# Reading an antibody interface, mutant by mutant

One leucine on a target helix stands out, ringed by the oily and positively charged side chains of an antibody's light chain. The target is a bacterial protein annotated as part of a plasmid stabilization system, and the binder is an antibody Fv. Nothing here was made or tested: structures and binding outcomes alike are computed.

Target sequence: MPAVVRPTSAACADLLAAHDWYEHQSPGLGKDFVRMADAAFAGITRQPLLFPPVHRGLRRVLLRRFPYAVYYRVDDDAIRVIAVLHTAMDLGRLGER

Starting design: VH: QVQLVQSGAEVKKPGSSVKVSCKASGGTLSNYLVSWVRQAPGQGLEWMGWIIPSDGNTNYAQKFQGRVIITADESSNTAYMELNSLKSEDTAVYYCAKQRIRRSGSYISIIYKDSNIWGQGTMVTVSS VL: DIVLTQTPLSLPVSLGDQASISCRSSQSLGPFRPLLSVHWYLQKPGQSPKLLIYKMIKRFSGVPDRFSGSGSGTDFTLKISRVEAEDLGVYFCSQETDDYKMTFGAGTKLELK

In silico complex, binder last:
Amino acid sequence: MPAVVRPTSAACADLLAAHDWYEHQSPGLGKDFVRMADAAFAGITRQPLLFPPVHRGLRRVLLRRFPYAVYYRVDDDAIRVIAVLHTAMDLGRLGER
Amino acid sequence: QVQLVQSGAEVKKPGSSVKVSCKASGGTLSNYLVSWVRQAPGQGLEWMGWIIPSDGNTNYAQKFQGRVIITADESSNTAYMELNSLKSEDTAVYYCAKQRIRRSGSYISIIYKDSNIWGQGTMVTVSS
Amino acid sequence: DIVLTQTPLSLPVSLGDQASISCRSSQSLGPFRPLLSVHWYLQKPGQSPKLLIYKMIKRFSGVPDRFSGSGSGTDFTLKISRVEAEDLGVYFCSQETDDYKMTFGAGTKLELK
Repeated sequence: MPAVVRPTSAACADLLAAHDWYEHQSPGLGKDFVRMADAAFAGITRQPLLFPPVHRGLRRVLLRRFPYAVYYRVDDDAIRVIAVLHTAMDLGRLGER
Repeated sequence: QVQLVQSGAEVKKPGSSVKVSCKASGGTLSNYLVSWVRQAPGQGLEWMGWIIPSDGNTNYAQKFQGRVIITADESSNTAYMELNSLKSEDTAVYYCAKQRIRRSGSYISIIYKDSNIWGQGTMVTVSS
Repeated sequence: DIVLTQTPLSLPVSLGDQASISCRSSQSLGPFRPLLSVHWYLQKPGQSPKLLIYKMIKRFSGVPDRFSGSGSGTDFTLKISRVEAEDLGVYFCSQETDDYKMTFGAGTKLELK
């Protein structure tokens, strides 16, 4: 059975903050951002182990069209999305999660 | 803060129509979406539709399509909901609510933090 | 059509209790879509409904931090960490489509034991 992908509360806050920022720039742009995040999620669901870990079991998928990445861990049959961050962000911030 | 003031209670016979008004007080309906939601006695909330008064664009719940007409008069800052072919199950409190919007072309974005204001409700009783 | 099922329909509490209200959609809304489209309203006795939580996790202006929202997929939760008398009333979850068609859950009545 496909693994269940569950974002953490911090990842939800990340995604909503990015959505709101893009939507403020232009109505509809935030919805496009979430569409690209959902597409990345679909890719993670299909092939959760496709990309090797980048740091302490953490994996990363880049969004199309937007300079953001989805950071996730694969535990047994579960996928936890722990962050959705701008690609220029310091990876040290992920240690606090 | 802007208030929404609705017209008074109405008693109607089956088969007739009702038109409820919703007037913005202390502000304007420009750049807003106005929704209509009803609540039968002791029941939950049921969305009927919305209008964007600035361009007259509407969207209706499928259940009410063909029976509900939502309109607005920007000059008087008033939205209206008309429900036709009334039945006893249409007995409810009818609320209007508004939310600020931004748009770009055909895209509409609701801005929740600026406002979500409800009218006081209008009781419509349908009885023979 | 999306159906939202709230549980419980009635939640008797004592003041100071933690309360938890569940809202389940008939179809998966996806991992991220609920952040845009799931909201919570409170209707106090004799009053119009009022927005409480929007975009699943954000408190509306004036809403105390004892209220929090969470969830994903089909399961959404509203929690009240310490119930106060002004919290009594009926809680509704809602969801909206991209063109802002709304549906509501049937409501959960938070009431004193």

H: and L: mark the binder's heavy and light chains, each numbered sequentially, and unprefixed residues belong to the target. Each mutant is built on and compared with the incumbent, the best design so far.

## 1. L:I57P

Q: What does proline do in CDR-L2, with L:I57P?

A: Predicted binding is far weaker, and the incumbent stays. The isoleucine rested against L16, whereas the mutant cannot be placed on the target reliably. Proline restricts the backbone and may distort this loop.

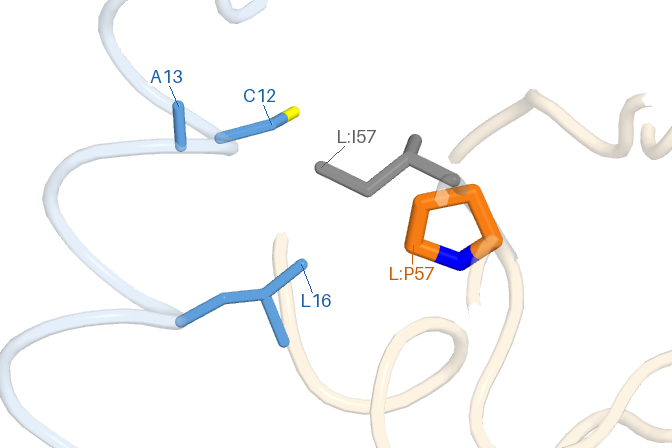
L:I57P near C12, A13 and L16, with the old side chain gray, the new one orange and target residues blue. Here and below, any dashes link polar atoms that lie close in one sampled model; only those that persist from model to model count as bonds in the text.

## 2. L:L35N/L:K58H

Q: How does L:L35N/L:K58H, spanning CDR-L1 and CDR-L2, fare?

A: It is dropped, with far weaker predicted binding. L:L35 covered C12, L15 and L16, while L:K58 touched L16 and formed a salt bridge with D20. No trustworthy binding arrangement emerges. Losing either the hydrophobic cover or the charge could be responsible.

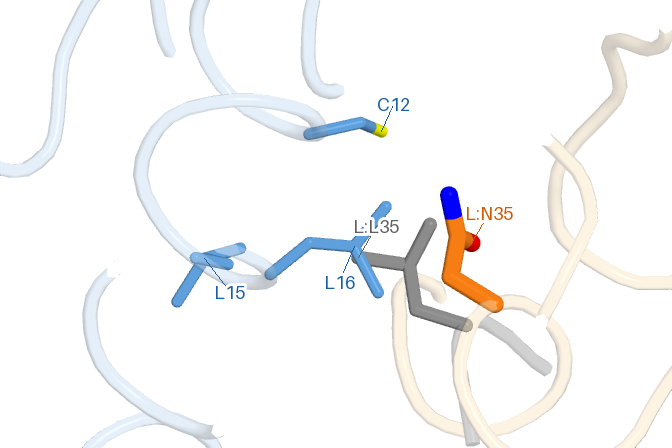
L:L35N beside C12, L15 and L16.

## 3. L:L36F

Q: What follows from L:L36F, an aromatic ring in CDR-L1?

A: Far weaker predicted binding, so leucine stays. Phenylalanine keeps the contacts with H19 and V34 and also reaches L16. More contact need not mean better fit: the rigid ring may suit this space poorly.

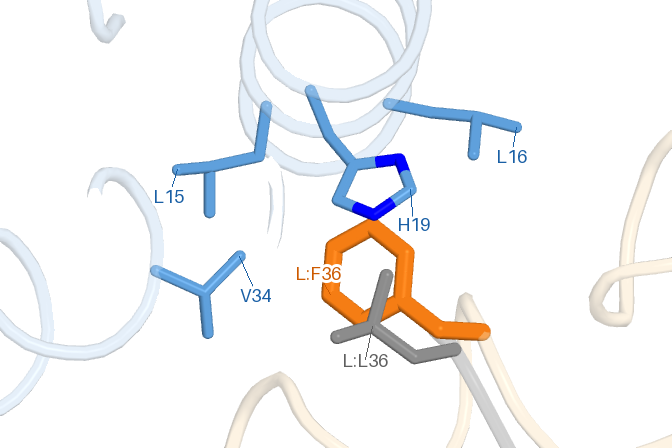
L:L36F among L15, L16, H19 and V34.

## 4. L:P34A

Q: Does L:P34A, removing a CDR-L1 proline, matter?

A: Predicted binding is stronger, making this the incumbent. Neither residue touches the target consistently, but nearby L:F32 gains contact with F33 and V34, while L:K58 loses its salt bridge to D20. A freer backbone may help the loop settle.

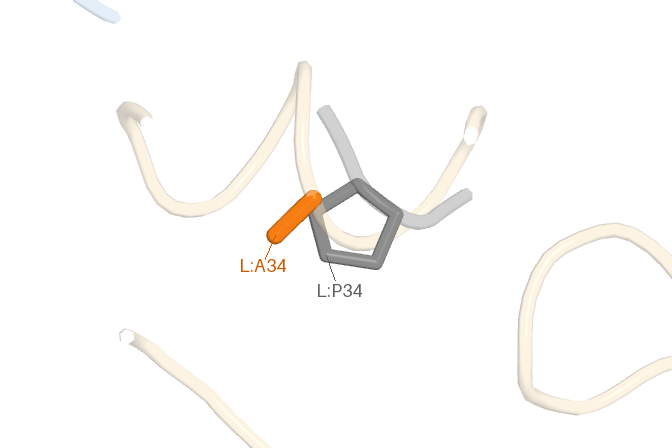
L:P34A, with no target residue close enough to draw.

## 5. H:Y107E/L:I57M

Q: What happens with H:Y107E/L:I57M, in CDR-H3 and CDR-L2?

A: The pair strengthens predicted binding and is carried forward. Glutamate keeps tyrosine's contacts with P27 and G28 but gives up those with K31 and E23, including a hydrogen bond to E23. Methionine, like isoleucine, lies against C12 and L16.

Elsewhere, H:I108 gains a backbone hydrogen bond to K31, and L:F32 shifts from F33 and V34 to P7 and D38. Neither edit can be credited alone.

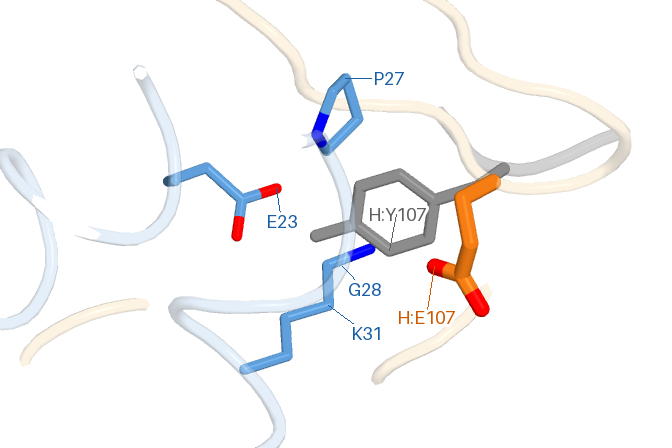
H:Y107E near E23, P27, G28 and K31.

## 6. L:M56T

Q: And L:M56T, a smaller, polar residue in CDR-L2?

A: Stronger predicted binding makes it the incumbent. Neither side chain holds a target contact, so the effect is probably indirect. L:P31 replaces L:F32 in packing against D38, L:L35 leaves L16, and L:R33 no longer sits close to R35, which may ease repulsion between positive charges.

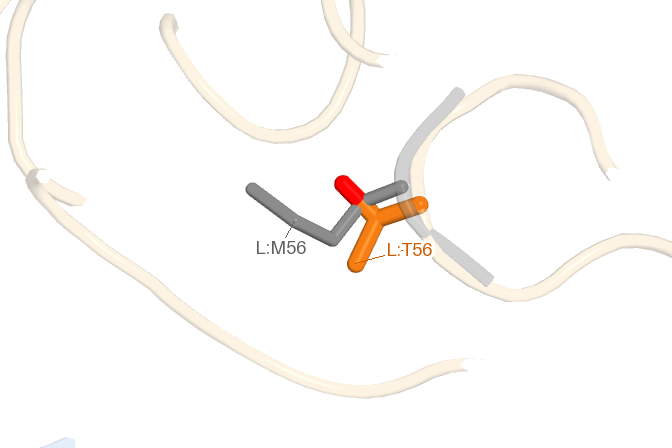
L:M56T, with no target residue close enough to draw.

## 7. H:E107T

Q: What does removing a CDR-H3 charge with H:E107T do?

A: Predicted binding is about the same, and glutamate stays. In the incumbent it now forms a salt bridge with K31 and touches P27 and G28. Threonine keeps only P27, and the H:I108 hydrogen bond disappears too, suggesting these links to K31 are dispensable.

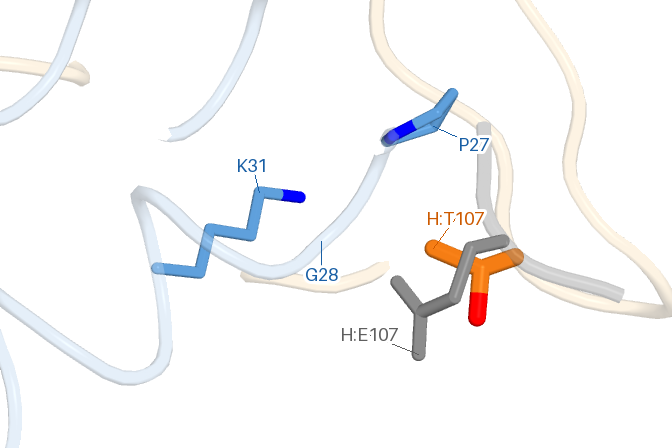
H:E107T near P27, G28 and K31.

## 8. H:S109T

Q: How is an extra methyl group in CDR-H3, H:S109T, received?

A: It makes little predicted difference, so serine remains. Both residues carry a hydroxyl, and both touch and hydrogen-bond to E23. H:R102 loses its packing against H24 at no evident cost.

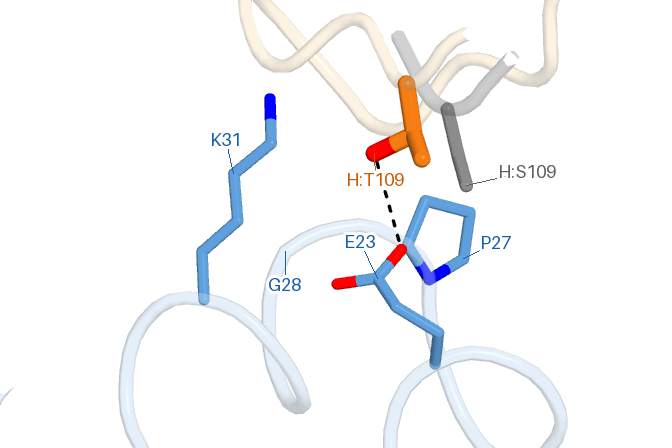
H:S109T near E23, P27, G28 and K31.

## 9. H:S104N

Q: What about an amide in CDR-H3, through H:S104N?

A: Predicted binding holds level, and the edit is not kept. Asparagine retains the contact with P27 and adds a hydrogen bond to S26. That bond may merely replace one with water.

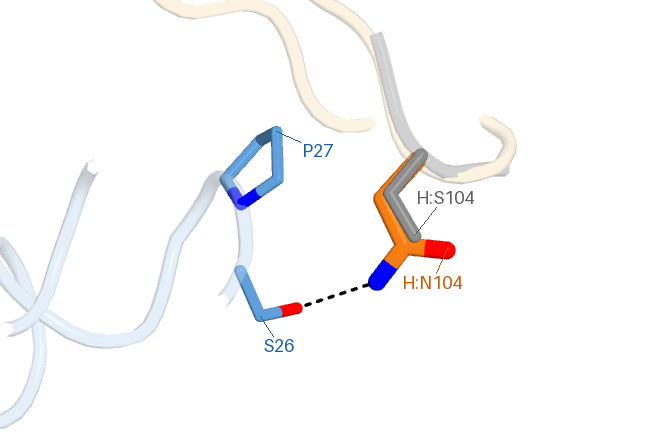
H:S104N beside S26 and P27.

## 10. H:R100E

Q: Does reversing a CDR-H3 charge with H:R100E register?

A: Hardly: predicted binding and the incumbent stay as they were. Neither residue makes lasting contact with the target, which probably explains the tolerance.

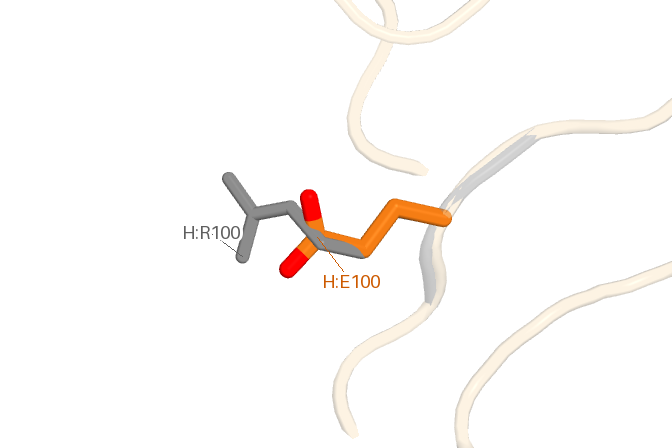
H:R100E, with no target residue close enough to draw.

## 11. H:S109G

Q: What if H:S109G removes that CDR-H3 side chain altogether?

A: Predicted binding barely moves, and serine stays. Glycine loses the hydrogen bond and only grazes E23. With threonine also neutral, this position seems to contribute little.

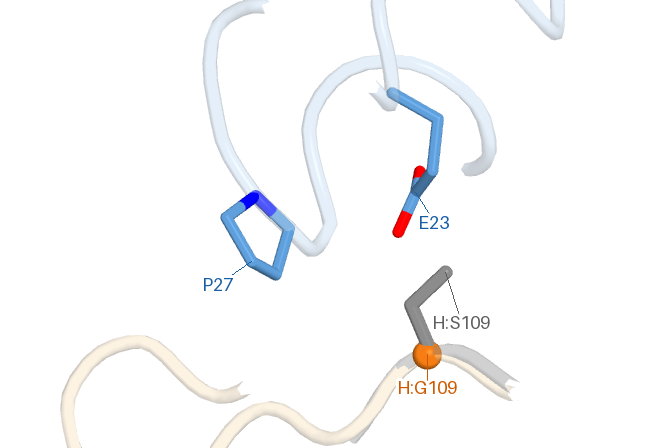
H:S109G near E23 and P27.

## 12. L:Y100F

Q: What comes of deleting a CDR-L3 hydroxyl with L:Y100F?

A: There is no clear change in predicted binding, so tyrosine is retained. Its hydrogen bond to K31 vanishes, and phenylalanine finds no regular partner. That bond appears optional.

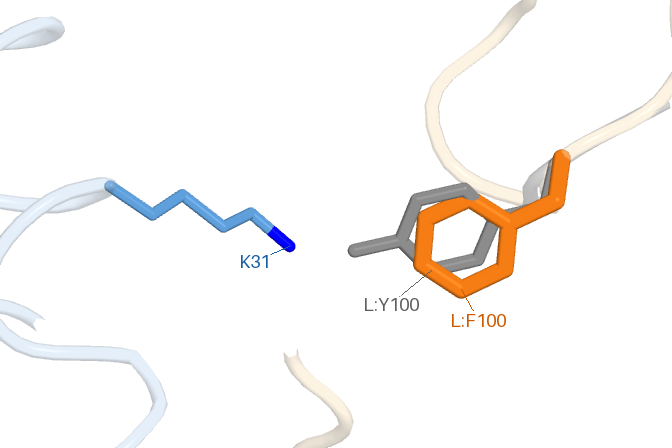
L:Y100F near K31.

## 13. L:L36S

Q: How does a small polar residue in CDR-L1, L:L36S, compare?

A: Predicted binding weakens, and the mutant is set aside. Serine touches H19 but not V34, probably leaving a hydrophobic gap. L:R33 also approaches R35 again and H:E107 loses its salt bridge. Renewed contact between L:L35 and L16 and a backbone hydrogen bond from L:D98 to K31 do not appear to compensate.

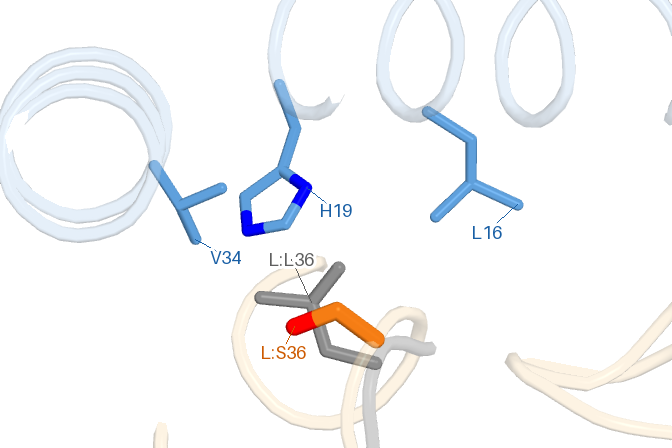
L:L36S near L16, H19 and V34.

## 14. L:R33Y/L:K55N

Q: What results from L:R33Y/L:K55N, removing positive charges from CDR-L1 and CDR-L2?

A: About the same predicted binding, so the incumbent stands. Tyrosine keeps the backbone hydrogen bond to D38 and adds packing against K31, V34 and R35. Asparagine loses lysine's salt bridge with D20 and scarcely reaches L16. A gain may offset a loss, or both edits may be neutral.

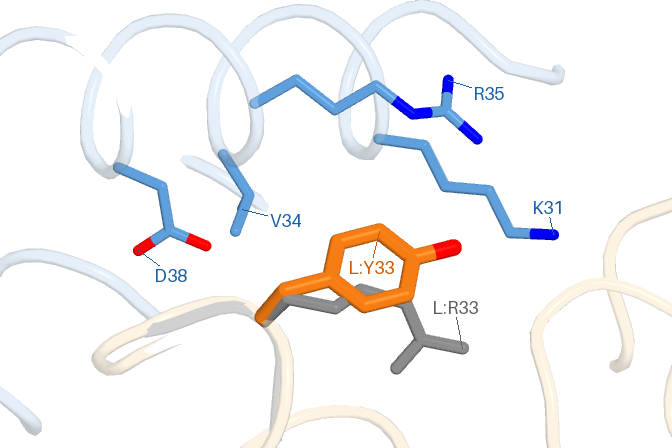
L:R33Y near K31, V34, R35 and D38.

## 15. L:M57F/L:Y100N

Q: Where does L:M57F/L:Y100N, in CDR-L2 and CDR-L3, lead?

A: To far weaker predicted binding, and neither edit is kept. Phenylalanine touches C12 and L16 but loses methionine's contact with A13. Asparagine gives up the hydrogen bond to K31, and framework residue L:S72 leaves P7. L:Y100F lost that bond harmlessly, so suspicion falls on the new ring at L:57 or the missing ring at L:100.

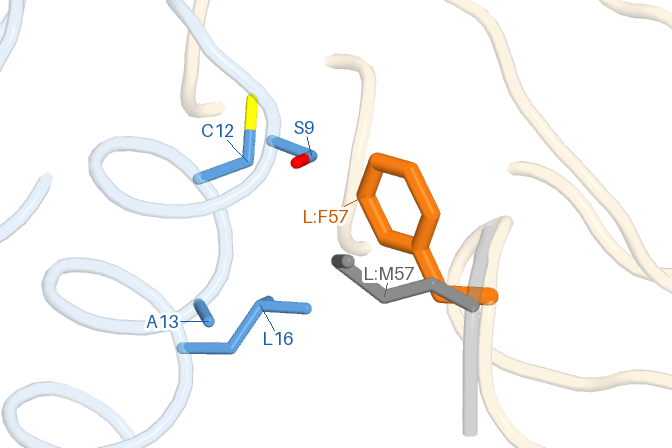
L:M57F near S9, C12, A13 and L16.

## 16. L:L36Y

Q: What does a ring with a hydroxyl, L:L36Y, do in CDR-L1?

A: The prediction is weaker binding, and leucine remains. Tyrosine touches K31 as well as H19 and V34, and L:D98 gains a salt bridge with R35. However, H:E107 loses its bridge, L:K55 leaves L16 and L:S72 leaves P7. The bulk may push the interface out of position.

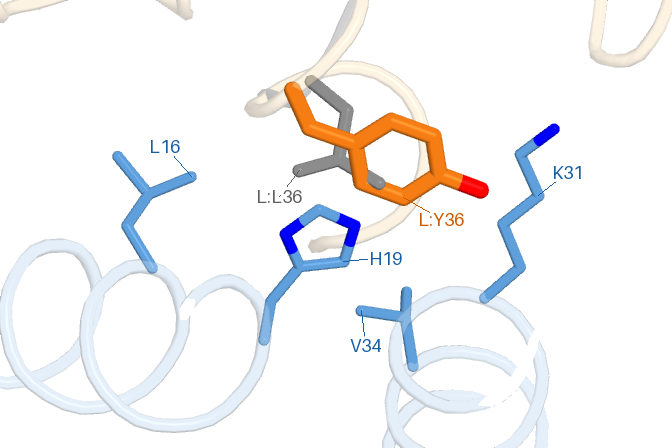
L:L36Y among L16, H19, K31 and V34.

## 17. L:R33Q

Q: How does a neutral amide in CDR-L1, L:R33Q, perform?

A: Predicted binding is weaker, so arginine stays. The backbone hydrogen bond to D38 survives, but L:P31 loses contact with D38, and L:F32 with P7 and V84. The loop may sit less snugly. Tyrosine was tolerated here alongside L:K55N, so lost charge may not be the explanation.

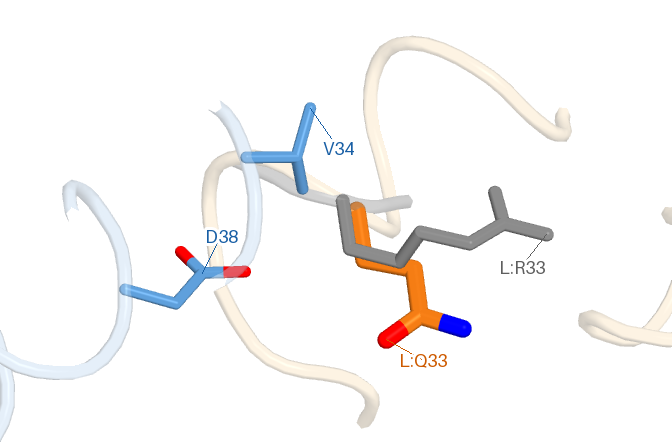
L:R33Q near V34 and D38.

## The resulting design

The best design is mutant 6, carrying H:Y107E/L:P34A/L:M56T/L:I57M. Its predicted binding is far stronger than the starting design's, and its interface is modelled with confidence.

Final sequence: VH: QVQLVQSGAEVKKPGSSVKVSCKASGGTLSNYLVSWVRQAPGQGLEWMGWIIPSDGNTNYAQKFQGRVIITADESSNTAYMELNSLKSEDTAVYYCAKQRIRRSGSEISIIYKDSNIWGQGTMVTVSS VL: DIVLTQTPLSLPVSLGDQASISCRSSQSLGPFRALLSVHWYLQKPGQSPKLLIYKTMKRFSGVPDRFSGSGSGTDFTLKISRVEAEDLGVYFCSQETDDYKMTFGAGTKLELK

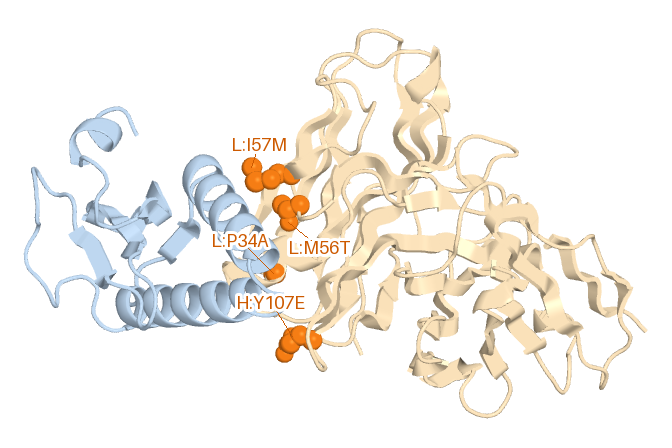
The final complex, with the target pale blue, the binder pale orange and side chains that differ from the start as orange spheres.

## What this target wants

The predictions favor well-fitted hydrophobic side chains on the light chain. Leucine at L:36, against H19 and V34, beats smaller and aromatic replacements. Flexible methionine at L:57 covers C12, A13 and L16, with L:L35 also on C12. L:F32, never edited, lies against P7, L15, A37, F41 and V84. L:K55 and L:K58 pair with D20, though neither was tested alone.

Residues without direct contact matter too: the models prefer alanine at L:34 and threonine at L:56. CDR-H3 sits around E23, H24 and P27, and the individual polar contacts tested there barely affect predicted binding.

The predictions argue against proline at L:57, glutamine at L:33, and serine or the tested rings at L:36. They also disfavor the pairs L:L35N/L:K58H and L:M57F/L:Y100N.